Q: The target is co-chaperonin GroES from Chlamydia trachomatis serovar A: MSDQATTLKIKPLGDRILVKREEEASTARGGIILPDTAKKKQDRAEVLALGTGKKDDKGQQLPFEVQVGDIVLIDKYSGQELTVEGEEYVIVQMSEVIAVLQ

The starting binder is a nanobody, numbered sequentially: EVQLVESGGGVVQPGGSLRLSCAASGFTGDIDVMYWYRQAAGIERELIARILDSGRAYYVDSVKGRFTISRDNSENTMYLQMNSLRAEDTGLYYCAALQNDPYTGGLTKYWGQGTLVTVSS

Backbone model:
């Protein structure tokens, strides 16, 4: 935790978005701290970056249905997982996003 | 130089209130998301609230109804109003900010140094 900033140089292409799944709370049920290996993969994720976009049949840019910072619901096993410097991220297509929460 | 500076921490009794501030400076554009995290002794830093540049806010269950996050985009300042404080709210409170750089395409998350909140009788 000594770094004051962390930069990730990944730009999704097309209608893909970069998300980070929410982690199960570190404070365990009943007060016991859960190790990382016991944490479940969550179906909620924070949108970190939008892709380059997609065009419609007329060549016009389609807007994304989400914005950076939204919490989205995705299938637990959807998307392309990636790990950068020990942190896990997921790249999903807009069609793999089930809902925007709130 | 980009900086996040928290303030407003202190010692309060259970049931009391505090208002934290996070001043953001040196950013060359809009900040997409701002966050409050807290870290109690012996526990990993945990997210407690986030607020988008639109003003939309999200909270973890343990603080809903007691804490209110807000931001002033014109001053790049975020606040956390903490009411009905409990002993388990004791910890170091960190501000964080997420920015997508339109020129480089890089995604950067910045962190503050933290401000200490102690809830004890």
């Amino acid at each position: 935790m000594s770094d004051q900033a962390t930069t990730l140089k990944i730009k999704p292409l097309g209608d893909r978005i970069l998300v980070k799944r929410e982690e199960e709370a570190s404070t365990a049920r009943g007060g016991i701290i859960l190790p990382d290996t016991a944490k479940k993969k969550q179906d909620r994720a924070e949108v970190l970056a939008l892709g380059t976009g997609k065009k419609d049949d007329k060549g016009q840019q389609l807007p994304f249905e989400v914005q950076v910072g939204d919490i989205v619901l995705i299938d637990k096993y959807s998307g392309q997982e990636l790990t950068v410097e020990g942190e896990e991220y997921v790249i999903v297509q807009m069609s793999e996003v089930i809902a925007v929460l709130q | 130089e980009v900086q996040l500076v928290e303030s407003g921490g202190g010692v309060v009794q259970p049931g009391g209130s505090l208002r934290l501030s996070c001043a953001a400076s040196g950013f060359t554009g809009d900040i997409d998301v701002m966050y409050w995290y807290r870290q109690a002794a012996g526990i990993e830093r945990e997210l407690i609230a986030r607020i988008l540049d639109s003003g939309r806010a999200y909270y973890v269950d343990s603080v809903k109804g007691r804490f209110t996050i807000s931001r002033d985009n014109s001053e790049n300042t975020m606040y956390l109003q903490m009411n009905s404080l409990r002993a388990e709210d004791t910890g170091l409170y960190y501000c964080a900010a997420l920015q997508n750089d339109p020129y480089t395409g890089g995604l950067t998350k910045y962190w503050g140094q933290g401000t200490l909140v102690t809830v004890s009788s």

All structures and outcomes here are model predictions, untested by experiment.

The binder's CDR2 Tyr58 rests against target Ile71 and hydrogen-bonds to the Leu101 backbone. Is Y58L favourable or unfavourable for binding?

A: Strongly unfavourable, by prediction. No reliable bound arrangement emerges. Leucine probably cannot replace the ring's packing and the hydroxyl's hydrogen bond, so the starting design remains the template for further mutations.

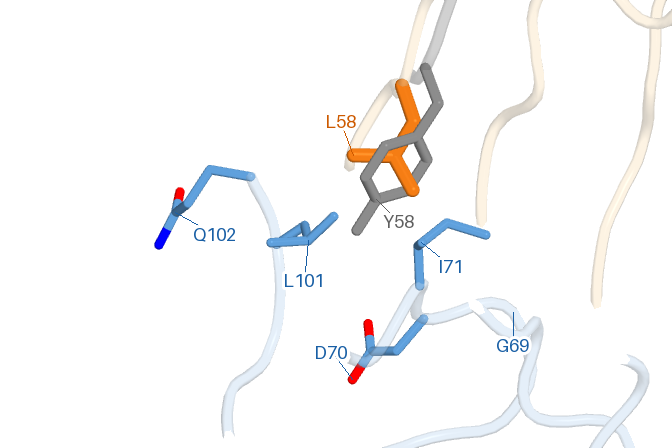
Y58L near target Ile71 and Leu101, with the old side chain gray, the new one orange and target residues blue. Each close-up shows one of several predicted models, with close polar atoms joined by dashes; the discussion ignores those that don't recur across predictions.

Q: In CDR3, Leu107 touches target Leu8 and Leu48 and pairs with Leu8 backbone to backbone. Would you expect L107S to destabilise the complex?

A: No, predicted stability stays about the same. Serine keeps the pairing and hydrogen-bonds to the target's Leu48 backbone, while binder Asn100 loses its bond there. New polar contacts may offset the lost packing. The template keeps leucine.

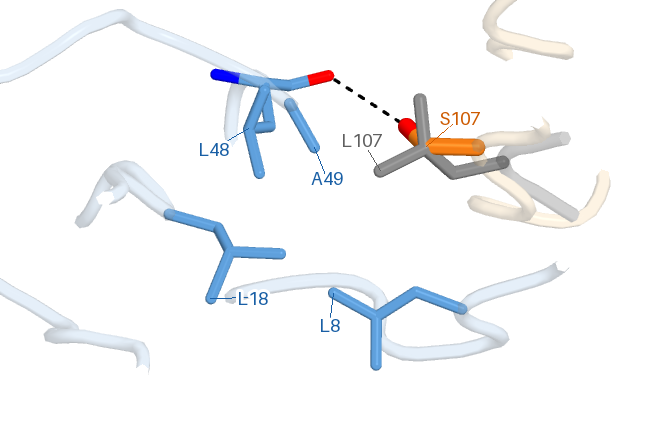
L107S beside target Leu8 and Leu48.

Q: Consider Y35R in CDR1, where Tyr35 lies against target Glu46 and hydrogen-bonds to it. Does it raise, lower or preserve binding?

A: It lowers predicted binding sharply, and the binder cannot be placed with confidence. Positive charge seems a match for glutamate, but arginine may lack the required shape or repel binder Arg50, which already pairs with that residue.

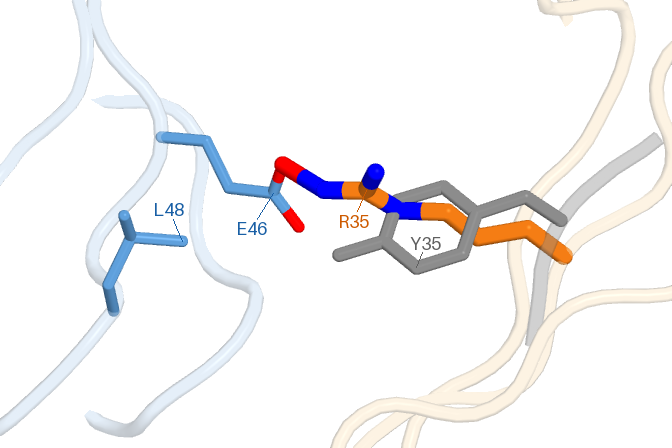
Y35R beside target Glu46 and Leu48.

Q: L107I reshapes the leucine touching target Leu8 and Leu48. Where does this variant stand relative to the template?

A: Ahead in predicted binding, so it becomes the template. Isoleucine retains both interactions with target Leu8 and touches Ala49 instead of Leu48, while binder Tyr58 gains packing against target Leu101. Branching near the backbone may suit this strand-like pairing.

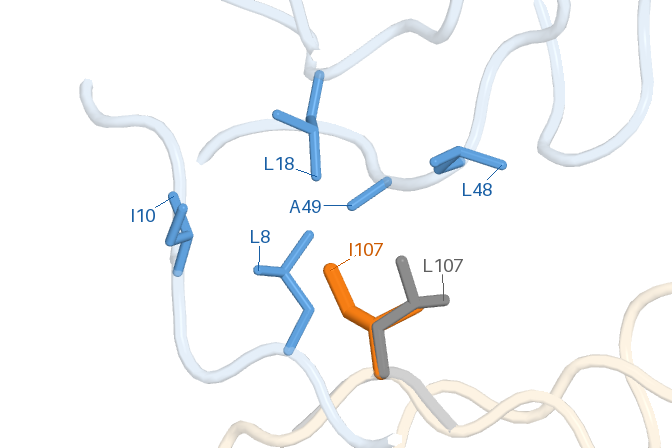
L107I among target Leu8, Leu48 and Ala49.

Q: Ile107 now sits against target Leu8 and Ala49. Does I107R make the association less stable?

A: Yes, far less stable in the prediction, with no dependable pose. A long, charged side chain is probably hard to accommodate on this nonpolar patch.

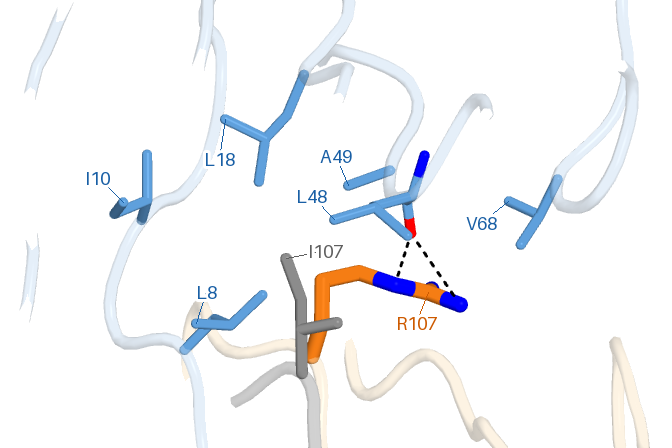
I107R among target Leu8, Leu48 and Ala49.

Q: CDR3 Gly105 only grazes target Leu8 and Ile10. Is G105F favourable or unfavourable?

A: Neither; it is predicted to be neutral, and glycine stays. The ring reaches target Lys11, but this apparently peripheral contact adds little.

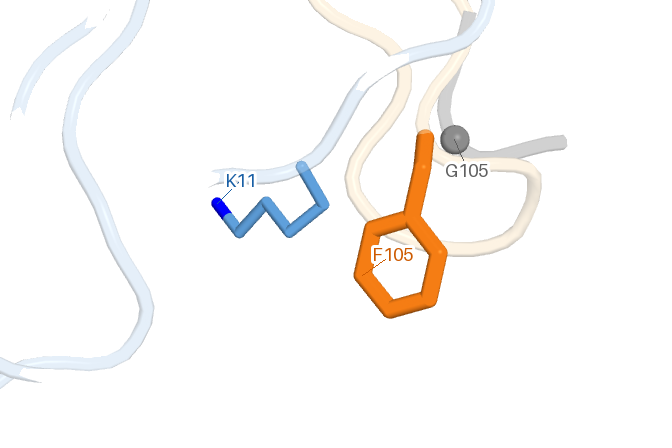
G105F beside target Lys11.

Q: CDR2 Arg56 forms a salt bridge with target Asp70. Would you expect R56K to destabilise the complex?

A: No, the complex is predicted to be stabilised, and Lys56 joins the template. It keeps the salt bridge and adds a hydrogen bond to the target's Leu101 backbone. Its compact charged tip may serve both partners more easily.

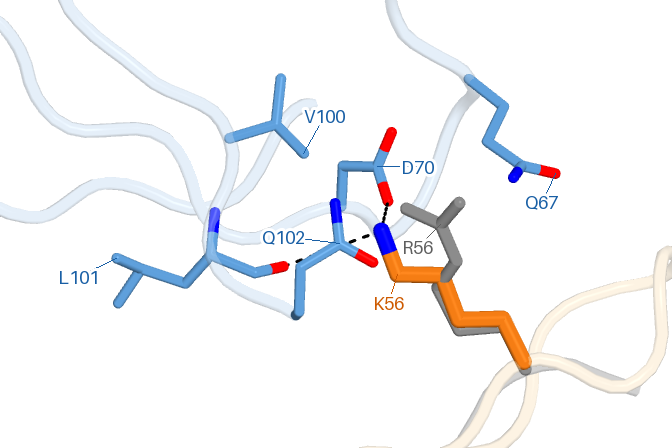
R56K near target Asp70 and Leu101.

Q: Consider T108D in CDR3, where Thr108 hydrogen-bonds to target Thr7. Does it raise, lower or preserve binding?

A: It lowers modelled binding. Aspartate keeps that bond, but binder Leu98 and Asn100 lose their contacts with target Leu48, despite gains elsewhere. Aspartate suits extended strands less than threonine does, which may unsettle the loop.

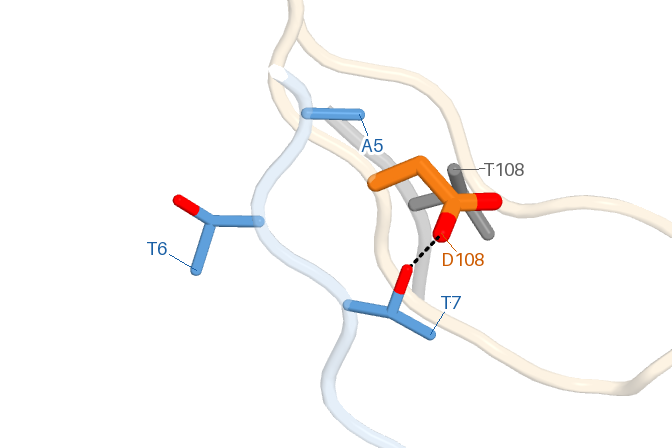
T108D alongside target Ala5, Thr6 and Thr7.

Q: CDR2 Leu52 lies along target Gln67, Val68, Gly69 and Asp70. Where does the L52H variant stand against the template?

A: Far behind in predicted binding. Histidine hydrogen-bonds to target Gln67 and the Val68 backbone, but packs only against Gln67, and binder Ser54 and Tyr58 lose contacts. The polar ring seems a poor substitute for leucine's broad fit.

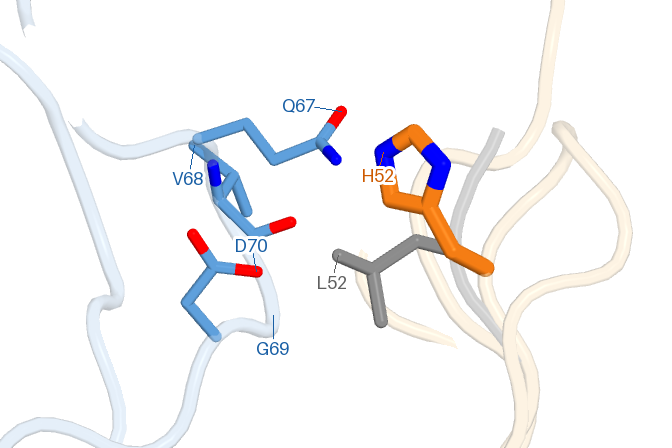
L52H beside target Gln67 through Asp70.

Q: CDR2 Arg50 leans on target Glu46 and Ile71, forming a salt bridge with the glutamate. Does R50K make the association less stable?

A: No, the computed association becomes more stable, and Lys50 is carried forward. It keeps the bridge and the contact with target Ile71, and adds a hydrogen bond to the target's Gly69 backbone. That plausibly outweighs binder Ile107 losing its packing against target Leu8.

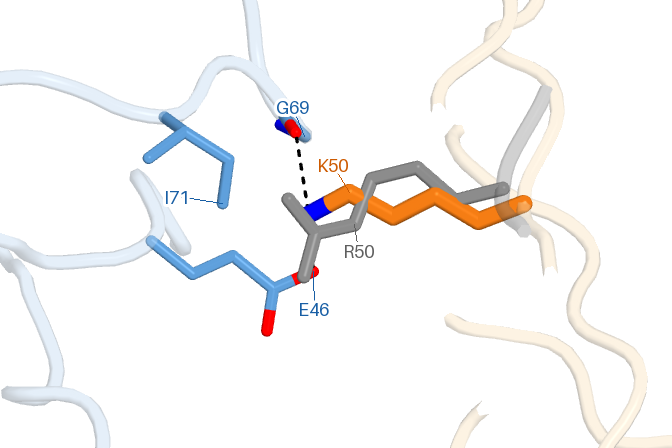
R50K among target Glu46, Gly69 and Ile71.

Q: CDR3 Leu98 contacts target Leu48. Is L98F favourable or unfavourable for binding?

A: Unfavourable, the prediction says. Phenylalanine reaches target Val68 as well as Leu48, while binder Ile107 trades target Ala49 for Leu8. The contacts do not clearly explain the loss, though the larger ring may crowd the site.

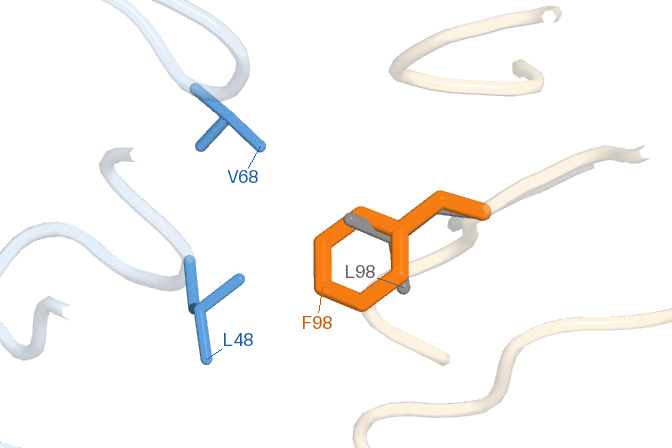
L98F near target Leu48 and Val68.

Q: Gly105 now just brushes target Leu8 and Lys9. Would you expect G105Q to destabilise the complex?

A: No, expected stability is about the same. Glutamine scarcely reaches target Lys9, so it probably has little to engage. The template is unchanged.

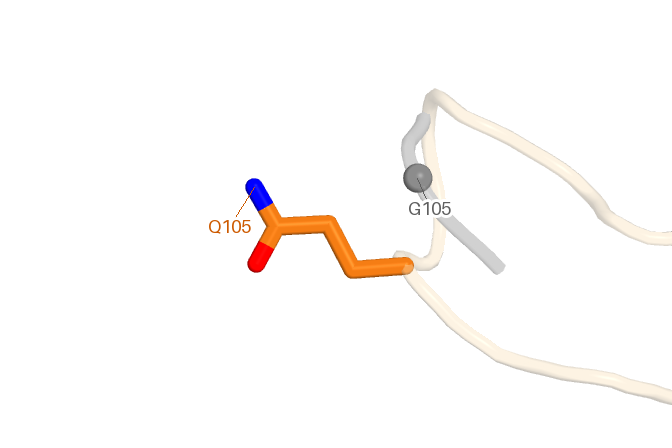
G105Q, with no target residue close enough to be drawn.

Q: Consider L52H with Lys50 in place, where Leu52 still spans target Gln67 through Asp70. Does it raise, lower or preserve binding?

A: It again lowers predicted binding greatly. Histidine touches only target Gln67, and binder Ser54, Lys56 and Tyr58 each lose a hydrogen bond. The disturbance apparently spreads through CDR2 with either residue at position 50.

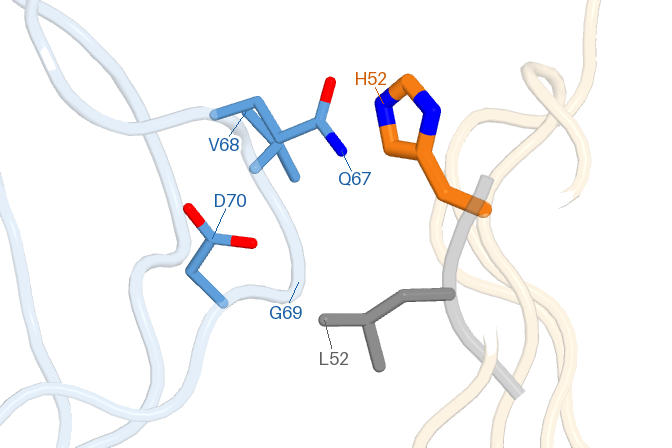
L52H on the Lys50 template, beside target Gln67 through Asp70.

Q: CDR3 Asn100 hydrogen-bonds to the target's Leu48 backbone and touches its Ala49. Where does the N100Y variant stand against the template?

A: Far behind in computed binding. Tyrosine bonds to the target's Ile10 backbone and meets its Leu18, Leu48 and Ala49, but the binder shifts, and CDR1 loses contacts with target Val68 and Glu46. The ring probably does not fit the original arrangement.

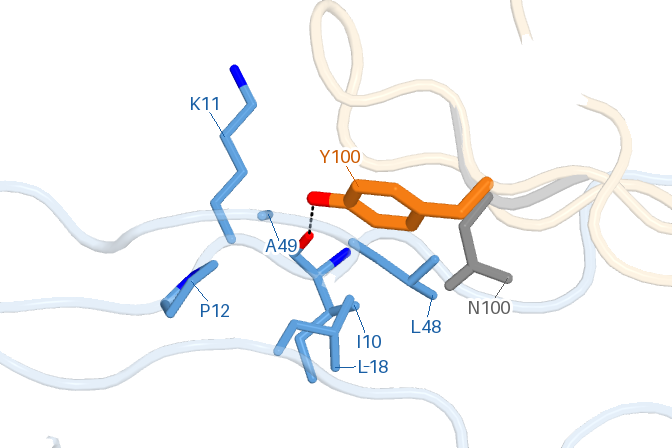
N100Y near target Ile10, Leu18, Leu48 and Ala49, with the old binder laid onto the new pose.

Q: Ile107 pairs with the backbone of target Leu8 and rests on target Ala49. Does I107V make the association less stable?

A: No, modelled stability is about the same, and isoleucine stays. Valine keeps the pairing and packs against target Leu8 instead. Their shared branching near the backbone may make the two interchangeable.

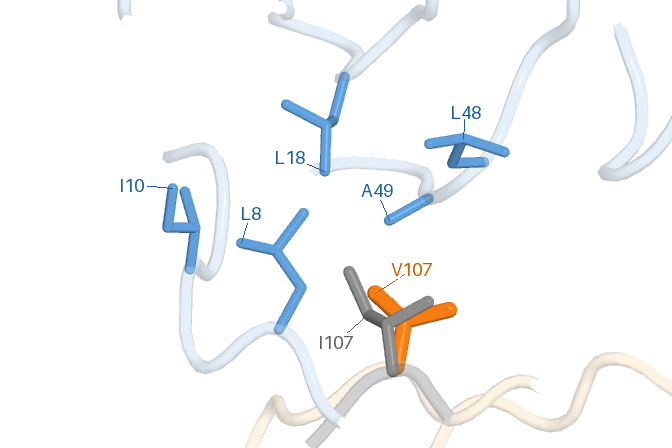
I107V near target Leu8 and Ala49.

Q: L52A shortens the leucine lying along target Gln67 through Asp70. Is it favourable or unfavourable?

A: Unfavourable for predicted binding, though less so than histidine. Alanine hardly reaches target Gln67 and Val68, and binder Tyr58 loses contacts with target Ile71 and Leu101. Leucine's bulk seems to help seat the rest of CDR2.

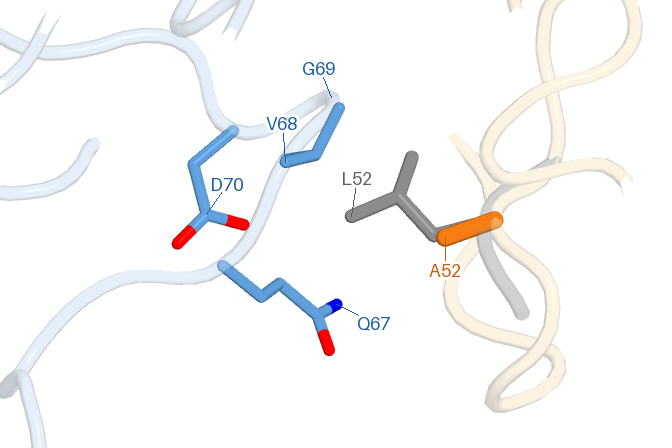
L52A beside target Gln67 through Asp70.

Q: G105D adds a negative charge where glycine skims target Leu8 and Lys9. Would you expect it to destabilise the complex?

A: No, predicted stability is essentially unchanged, and glycine remains. Aspartate touches target Lys11 without forming a salt bridge, which may explain why the opposite charges bring no benefit.

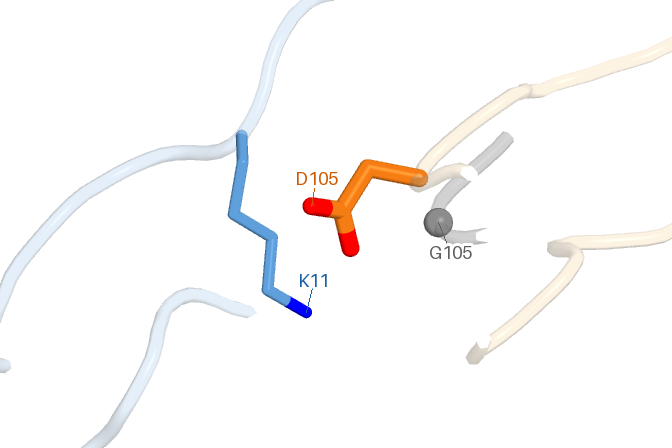
G105D beside target Lys11.

Q: Which design is best overall?

A: R50K+R56K+L107I, predicted to bind far better than the start, with a confidently modelled interface: EVQLVESGGGVVQPGGSLRLSCAASGFTGDIDVMYWYRQAAGIERELIAKILDSGKAYYVDSVKGRFTISRDNSENTMYLQMNSLRAEDTGLYYCAALQNDPYTGGITKYWGQGTLVTVSS

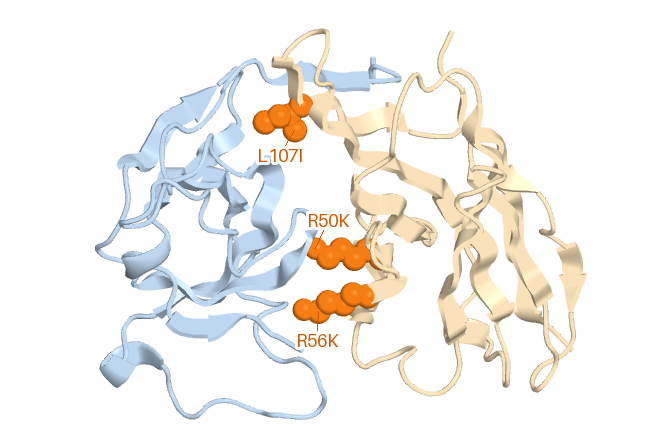
The final complex, target pale blue and binder pale orange, with the R50K+R56K+L107I side chains as orange spheres.

Q: What does this target want from a binder?

A: The predictions favour lysines at binder positions 50 and 56, which pair with target Glu46 and Asp70 respectively while also bonding to its backbone. Around them, they favour tyrosines at 35 and 58 for combined packing and hydrogen bonding, and leucine at 52 to cover target Gln67 through Asp70.

In CDR3, they favour backbone pairing with the target's N-terminal strand, with isoleucine or valine at 107 and threonine at 108, plus Leu98 and Asn100 against target Leu48. Binder position 105 tolerates varied side chains without gain.

They argue against arginine at 35 or 107, leucine at 58, histidine or alanine at 52, aspartate at 108, and bulky rings at 98 or 100. A new contact seems worth little when it dislodges the surrounding interface.